# Mutational analysis of an antibody Fv designed against a stress-response A/B barrel protein

The target is a stress-response A/B barrel domain-containing protein from Desulfovibrionaceae.

Target sequence: MLKHIVWWTLKDEAEGATGAENGRKMLEMLRGLEGRIPSLRSIDVSMEFLGSTTEPCQIILLSTHDDAEGLKAYAEHPEHMKCVEFIKKIVASRKAIDFIV

Starting Fv: VH: DVQLQESGPSLVKPSQTLSLTCSVTGDSVTSNSWSWIRKFPGNRLEYMGYVTRRGDTGYNPSLKSRISITRDTSKNQYYLDLNSVTTEDTATYYCANMHSGYWGQGTLVTVSA VL: DIVLTQSPATLSVTPGNSVSLSCRASQSVDKNLHWYQQKSHESPRLLIKYTSKLVSGIPSRFSGSGSGTDFTLSINSVETEDFGMYFCQQVVQQPFTFGGGTKLEIK

Here is the predicted structure of the unmutated complex.
Amino acid sequence: MLKHIVWWTLKDEAEGATGAENGRKMLEMLRGLEGRIPSLRSIDVSMEFLGSTTEPCQIILLSTHDDAEGLKAYAEHPEHMKCVEFIKKIVASRKAIDFIV
Amino acid sequence: DVQLQESGPSLVKPSQTLSLTCSVTGDSVTSNSWSWIRKFPGNRLEYMGYVTRRGDTGYNPSLKSRISITRDTSKNQYYLDLNSVTTEDTATYYCANMHSGYWGQGTLVTVSA
Amino acid sequence: DIVLTQSPATLSVTPGNSVSLSCRASQSVDKNLHWYQQKSHESPRLLIKYTSKLVSGIPSRFSGSGSGTDFTLSINSVETEDFGMYFCQQVVQQPFTFGGGTKLEIK
């Protein structure tokens, strides 16, 4: 099983909205992918962080896939690409870790 | 090895609610997304809808006002309710997982007076 | 809804010969097309995912190709256990619609 973790910081303002408003929209869009992309086994998205967090982060995603082909199918899926087109407009920074368990 | 097993009545009268159960073994119902699909006489398949790990649902627009998909995590089951059935709802009903491609054995439901 | 049209409706073949089954989509599904086999009195069995990825445990005589709107399932040297129904399914957009099926039968 492959785990895909991505975390972002957001622009203070973009697309006529605040970073917080854009983050909530992004969270709902990403959560909505579950059930719409067969290679996406599970997806968890949060904007709630504990004070122990050391990385700059305003929104985090954890998804699971069978393997690298599954991650590729997810990444290239049209529903995911709709999310990517919005995310590109509102994101200040992005980091990702992909690992096998 | 995930297994899916449909259960419920084989005969339902028009205007009643068709209620089916899918029993899941080898996986938790809260660890995946689960679907209902039906096959009409004449081999036409129709995707009916799904329920996610969080309990969110998506339904085929053709069924939206009549369909409900729910689950019971303590029994490791998920359910189909189809309201106000007609003879056109006669079909074999399958529970399935679209991620793995595993389907149950199917259960024939006949809608007849 | 995305409509999938499978052809032919019935395909008769002598075991040992090769066949191709067609699936055509009403709009692009990119590579998001799966193939299922369903034999009499059995549930559907996933053969190929994402156009061309053979599912583990499926014989290598099965293969898939295509992109966009035109897709093909090929069976090299058909065996007697291959007879039954074949369905394509698009997984780009809910509801995940199916084709009408192709019946593969002995000639």

Every structure and binding outcome described here is computed rather than measured.

## Variant 1: H:Asn32Asp + H:Met98Glu + H:His99Asn

In the starting Fv, H:His99 hydrogen-bonds to Asp66 and the Pro38 backbone and rests against Ser39 and Arg41 (H: and L: mark the sequentially numbered heavy and light chains; target residues have no prefix). H:Asn32 grazes Arg41, and H:Met98 grazes Pro38.

Judged against the parent sequence, meaning the best design so far, these mutations diminish predicted binding and are discarded. No reliable pose emerges, so contacts cannot explain the loss.

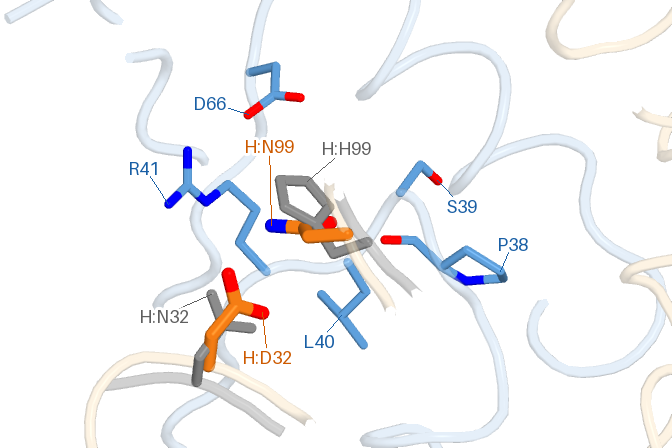
H:His99Asn and H:Asn32Asp near Pro38, Arg41 and Asp66, with old side chains gray, new ones orange and target residues blue. Each close-up shows one of several predicted models, with close polar atoms joined by dashes; the text counts only contacts that most of the models share.

## Variant 2: H:Tyr50Ala + H:Arg53Ile + L:Val92Leu

H:Arg53, in CDR-H2, forms salt bridges with Glu34 and Asp44, hydrogen-bonds to the Ile43 backbone and contacts Ser42. H:Tyr50 lies against Gly35, and L:Val92 against Pro78.

In this variant, the binder's predicted hold is far weaker, and the parent sequence stays. The pose is uncertain; lost salt bridges are a plausible cause, although either accompanying mutation could contribute.

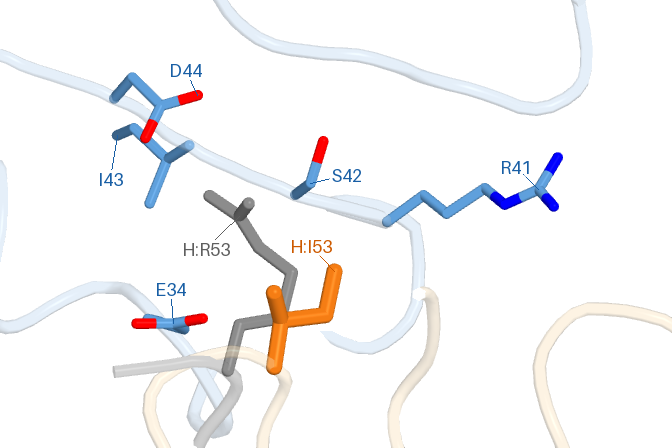
H:Arg53Ile near target Glu34, Ile43 and Asp44.

## Variant 3: H:Arg53Val + L:Val91Ile + L:Val92Leu

H:Arg53 bridges Glu34 and Asp44. In CDR-L3, L:Val91 contacts Pro38 and hydrogen-bonds through its backbone to His77, while L:Val92 meets Pro78.

Introduced together, the mutations are a large setback for predicted binding and are dropped. No dependable pose is available. Valine cannot pair with carboxylates, but its effect is inseparable from that of the enlarged light-chain residues.

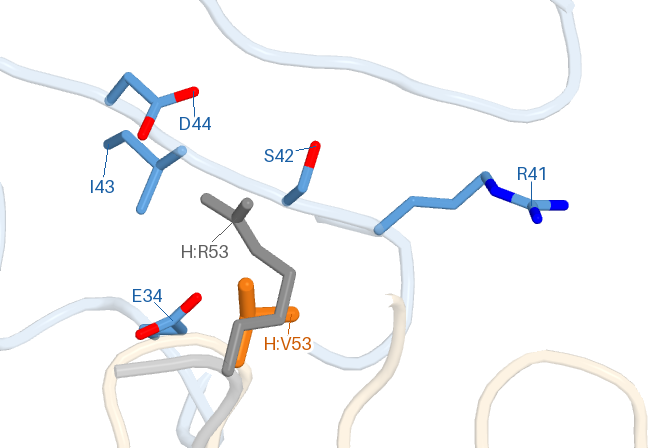
H:Arg53Val near target Glu34, Ser42 and Asp44.

## Variant 4: H:Arg53Asn + H:His99Ile

These mutations replace the arginine paired with Glu34 and Asp44 and the histidine bonded to Pro38 and Asp66.

Predicted binding goes down sharply, and the parent sequence is retained. The complex is not confidently modelled. Asparagine presumably lacks the required reach and charge, while the isoleucine side chain cannot hydrogen-bond.

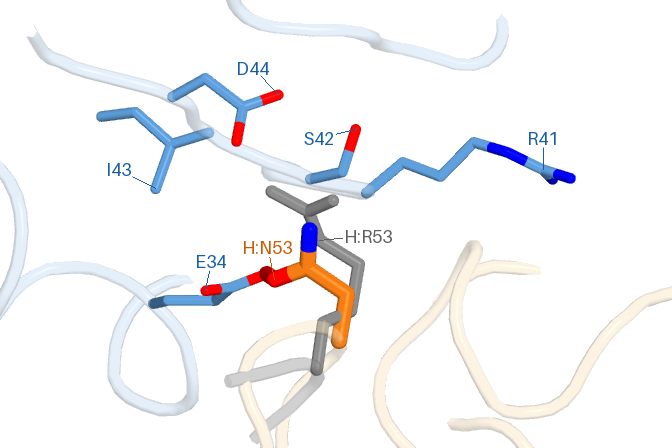
H:Arg53Asn near target Glu34 and Asp44.

## Variant 5: H:Ser33Val

H:Ser33, in CDR-H1, only brushes the loop residues Glu34 and Gly35.

The model suggests that H:Ser33Val leaves affinity higher than before, and it enters the parent sequence. Valine packs against both residues, probably because its branched side chain fills space that serine leaves open. H:Arg53 gains a backbone hydrogen bond to Glu34, while H:His99 loses its packing against Ser39.

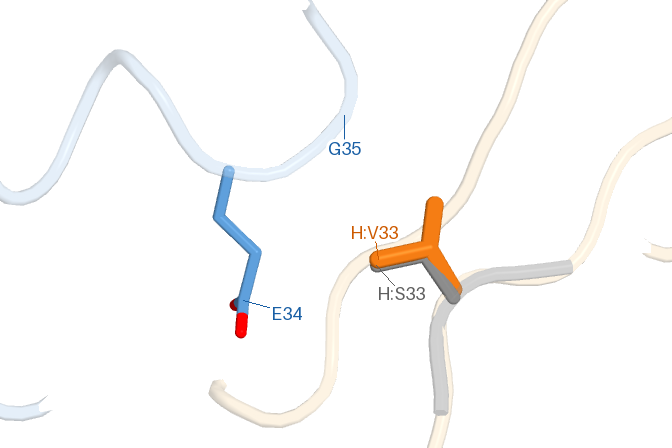
H:Ser33Val beside target Glu34 and Gly35.

## Variant 6: H:Tyr50Ile + L:Asp30Ser + L:Phe96Tyr

H:Tyr50 covers Gly35, L:Phe96 in CDR-L3 lies against Arg36 and Pro38, and L:Asp30 in CDR-L1 scarcely reaches Pro78.

With the parent sequence as the baseline, the combination greatly lowers predicted affinity and is set aside. Without a reliable pose the cause is open: removing a flat ring from glycine or adding a hydroxyl at a packed site could each be costly.

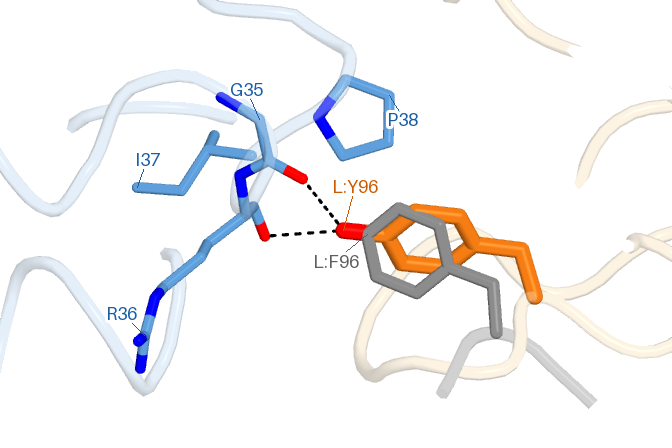
L:Phe96Tyr beside target Arg36 and Pro38.

## Variant 7: H:Asp56Arg + L:Val92Ala

H:Asp56, in CDR-H2, has no persistent target contact, whereas L:Val92 rests on Pro78.

Judged against the parent sequence, the pair confers improved predicted binding and is carried forward. H:Arg56 hydrogen-bonds to the backbones of Arg31, Gly32 and Glu34 and packs against Gly32, despite the like charge of nearby Arg36. L:Ala92 only skims His77, Pro78 and Glu79, and H:Arg53 loses its backbone bond to Glu34. Arginine may suit exposed carbonyls at a helix end, and alanine may ease crowding, but neither is tested alone.

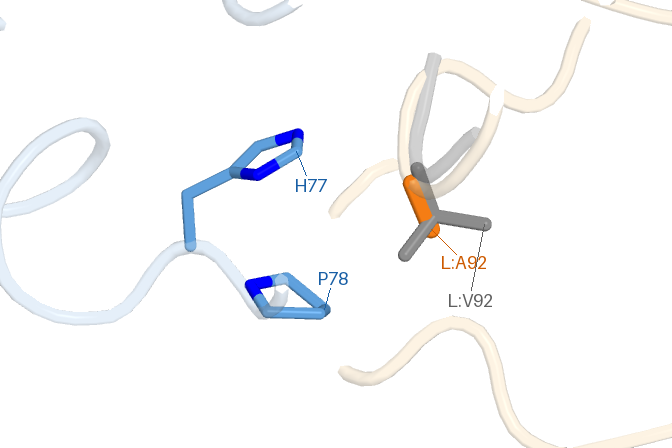
L:Val92Ala beside target His77 and Pro78.

## Variant 8: H:Met98Phe + L:Asp30Leu + L:Gln94Leu

H:Met98, in CDR-H3, lightly touches Pro38, as L:Asp30 does Glu76 and Pro78. L:Gln94, in CDR-L3, hydrogen-bonds to the Gly35 backbone and contacts Arg36.

In this variant, the modelled hold is essentially unchanged, so the parent sequence stands. H:Phe98 spans Gly35 through Pro38, and L:Leu30 packs against Pro78. L:Leu94 keeps the Arg36 contact but forfeits the hydrogen bond. H:His99 exchanges Asp66 for the Arg41 backbone, and packing is lost between H:Val33 and Gly35 and between L:Phe96 and Pro38. Gains and losses may cancel.

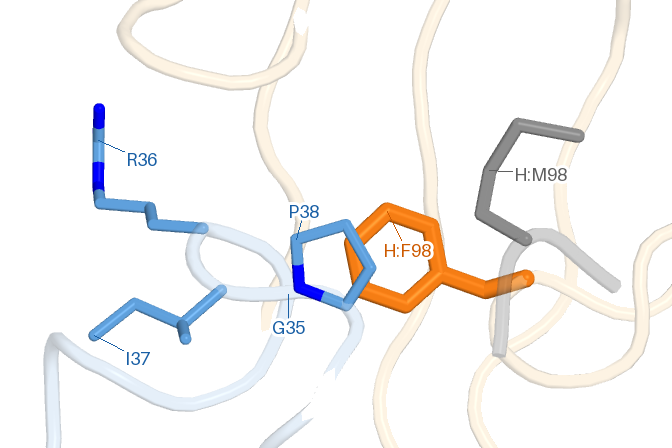
H:Met98Phe beside target Gly35 through Pro38.

## Variant 9: H:Ser100Thr

H:Ser100, in CDR-H3, makes no lasting contact with the target.

Introduced into this binder, H:Ser100Thr is roughly neutral for predicted binding and is not adopted. Threonine also makes no stable contact, so its extra methyl group apparently adds little.

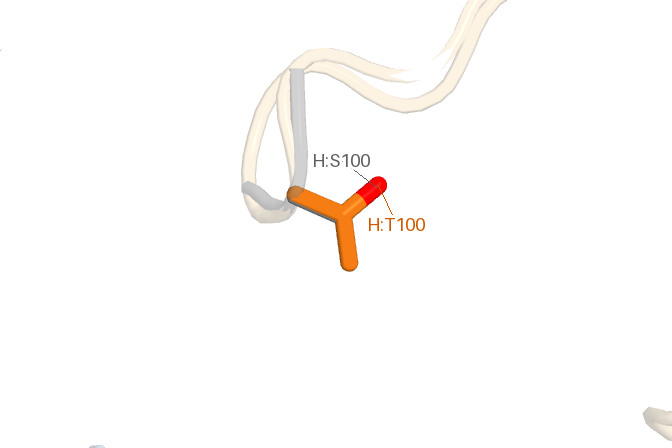
H:Ser100Thr, with no target residue close enough to draw.

## Variant 10: H:Met98Phe + H:Ser100Thr + L:Asp30Leu

H:Met98 has only marginal contact with Pro38, and L:Asp30 with Glu76 and Pro78; H:Ser100 has no steady partner.

With these mutations, predicted binding goes up, and all three are kept. H:Phe98 lies along Gly35, Arg36, Ile37 and Pro38, and L:Leu30 meets Pro78. H:His99 trades Asp66 for hydrogen bonds to the Leu40 and Arg41 backbones, and H:Val33 no longer packs against Gly35. Nonpolar packing around the prolines probably helps. Because H:Ser100Thr alone is neutral, the comparison with variant 8 suggests that L:Gln94 is worth preserving.

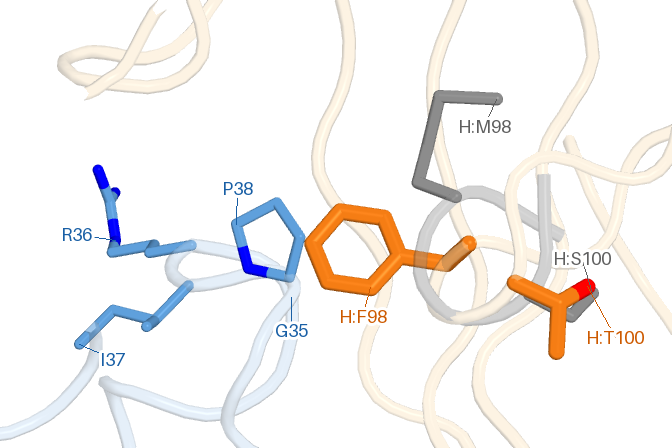
H:Met98Phe and H:Ser100Thr with target Gly35 through Pro38.

## Variant 11: H:Arg54Lys

H:Arg54, in CDR-H2, forms a salt bridge with the strand residue Asp44.

The model suggests that H:Arg54Lys leaves affinity about where it was, and arginine stays. Lysine preserves the salt bridge, although H:His99 loses its bond to Leu40. Either cation appears adequate here.

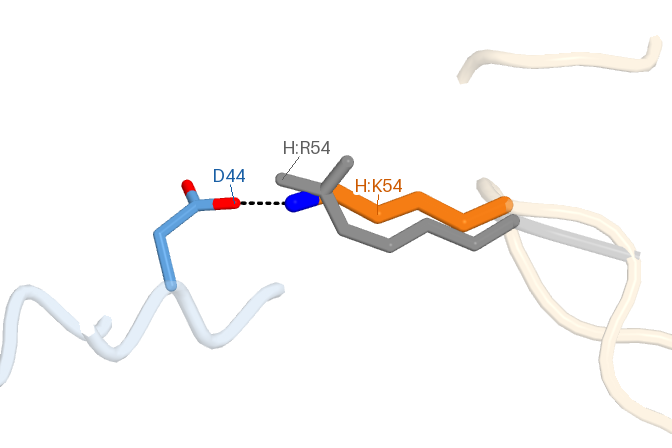
H:Arg54Lys beside target Asp44.

## Variant 12: L:Ala92Leu

In the current parent sequence, L:Ala92 sits against Pro78.

Against that baseline, L:Ala92Leu greatly lowers predicted affinity and is rejected. Leucine contacts His77 and Pro78 and makes a backbone hydrogen bond to His77. However, H:Phe98 loses Arg36 and Ile37, and H:His99 loses its Leu40 bond while gaining packing against Pro38. The added bulk may shift the heavy chain on the target loop, and could also have contributed to the losses in variants 2 and 3.

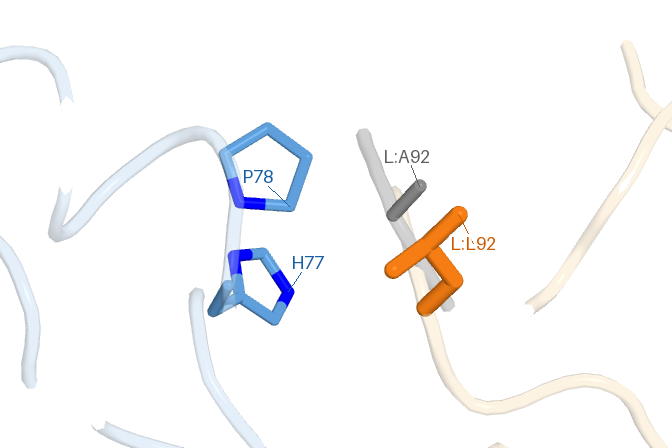
L:Ala92Leu beside target His77 and Pro78.

## Variant 13: H:Phe98Arg

H:Phe98 covers the target loop from Gly35 to Pro38.

Judged against the parent sequence, H:Phe98Arg confers diminished predicted binding, so phenylalanine remains. Arginine hydrogen-bonds to the Gly35 backbone and contacts Gly35 and Pro38, but gives up Arg36 and Ile37. H:Val33 regains Gly35, while H:His99 loses its Leu40 bond. A broad, uncharged ring probably fits this stretch better than a flexible cation.

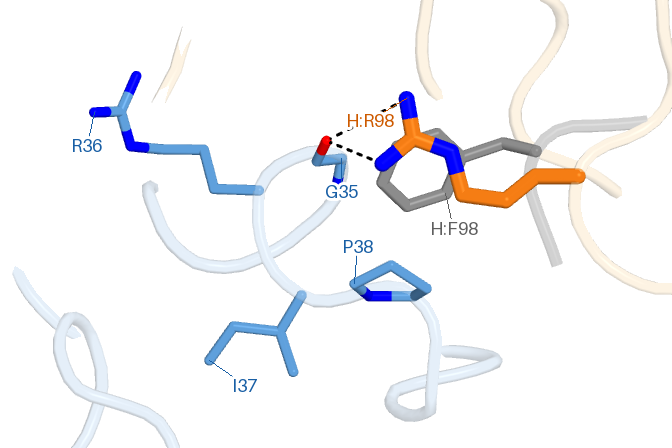
H:Phe98Arg beside target Gly35 through Pro38.

## Variant 14: H:His99Asn + L:His34Gly + L:Tyr50Glu

H:His99 hydrogen-bonds to the backbones of Pro38, Leu40 and Arg41 and packs against Arg41. L:His34, in CDR-L1, grazes Pro38, and L:Tyr50, in CDR-L2, contacts Ser39 and Ala73.

In this variant, the predicted hold is stronger, and it becomes the parent sequence. H:Asn99 keeps the Pro38 and Leu40 bonds and the Arg41 packing, L:Gly34 has no stable contact, and L:Glu50 contacts only Ala73. These reduced contacts do not explain the gain. H:His99Asn also appears in the less favorable variant 1, so its own contribution is unresolved.

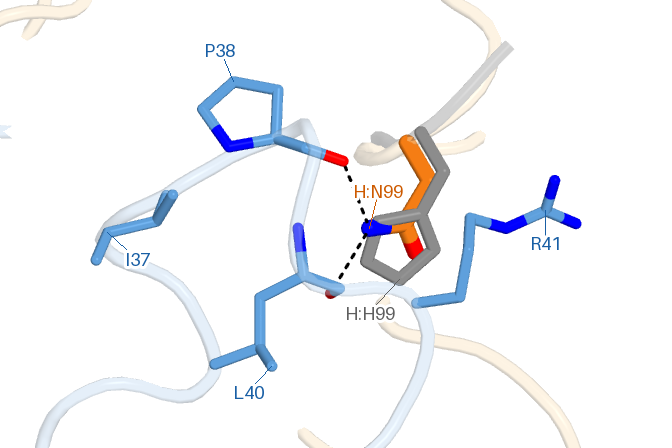
H:His99Asn near target Pro38, Leu40 and Arg41.

## Variant 15: H:Tyr50Asp + H:Arg54Lys + H:Phe98Leu

H:Tyr50 rests on Gly35, H:Arg54 pairs with Asp44, and H:Phe98 spans Gly35 through Pro38.

Introduced together, these mutations are a large setback for predicted binding and are discarded. H:Asp50 hardly reaches Gly35 and H:Leu98 merely brushes Pro38, although H:Lys54 keeps the salt bridge and H:Val33 regains Gly35. Since H:Arg54Lys alone is about neutral, losing one or both aromatic rings is the likely cause.

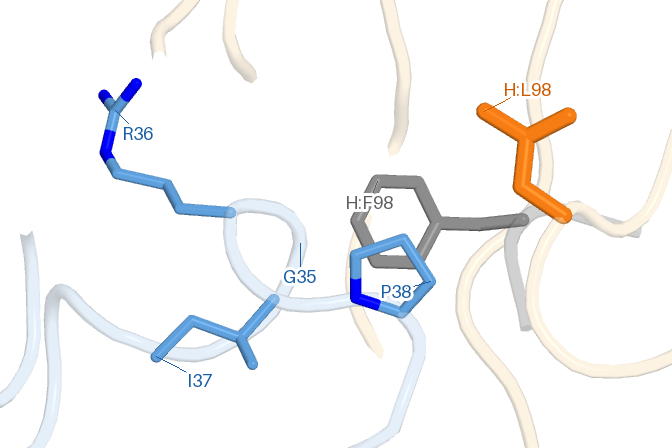
H:Phe98Leu beside target Gly35 through Pro38.

## The final design and what the target favors

Variant 14 is the best design overall, with predicted binding far better than that of the starting Fv. It carries H:Ser33Val + H:Asp56Arg + H:Met98Phe + H:His99Asn + H:Ser100Thr + L:Asp30Leu + L:His34Gly + L:Tyr50Glu + L:Val92Ala.

Final Fv: VH: DVQLQESGPSLVKPSQTLSLTCSVTGDSVTSNVWSWIRKFPGNRLEYMGYVTRRGRTGYNPSLKSRISITRDTSKNQYYLDLNSVTTEDTATYYCANFNTGYWGQGTLVTVSA VL: DIVLTQSPATLSVTPGNSVSLSCRASQSVLKNLGWYQQKSHESPRLLIKETSKLVSGIPSRFSGSGSGTDFTLSINSVETEDFGMYFCQQVAQQPFTFGGGTKLEIK

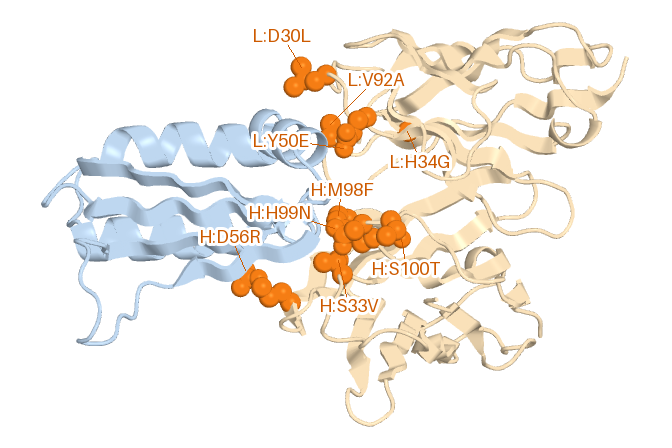
The final complex, with the target pale blue, the binder pale orange and side chains that differ from the start as orange spheres.

The confidently modelled interface centers on the target loop from Glu34 to Leu40. The predictions favor covering it with aromatic rings at H:Tyr50, H:Phe98 and L:Phe96, supported by compact nonpolar side chains at H:Val33 and L:Val91. Of these, H:Phe98 and H:Val33 have support from single mutations. The amides H:Asn99 and L:Gln94 supply hydrogen bonds to the loop's backbone.

Around this loop, the predictions favor cations facing the target's acidic residues. H:Arg53 pairs with Glu34 and Asp44, H:Arg54 (or lysine) with Asp44, and H:Arg56, in the final model, with Glu28. L:Lys49 pairs with Asp66, and L:Lys53 with Asp67 and Glu69, although neither lysine is varied. Near Pro78, the favored arrangement combines nonpolar L:Leu30 with small L:Ala92.

The predictions disfavor leucine in place of L:Ala92, despite its added local contacts, and arginine in place of H:Phe98. Replacing H:Arg53 or H:Tyr50 also looks risky: every variant that does so has far weaker predicted binding, though always alongside other mutations.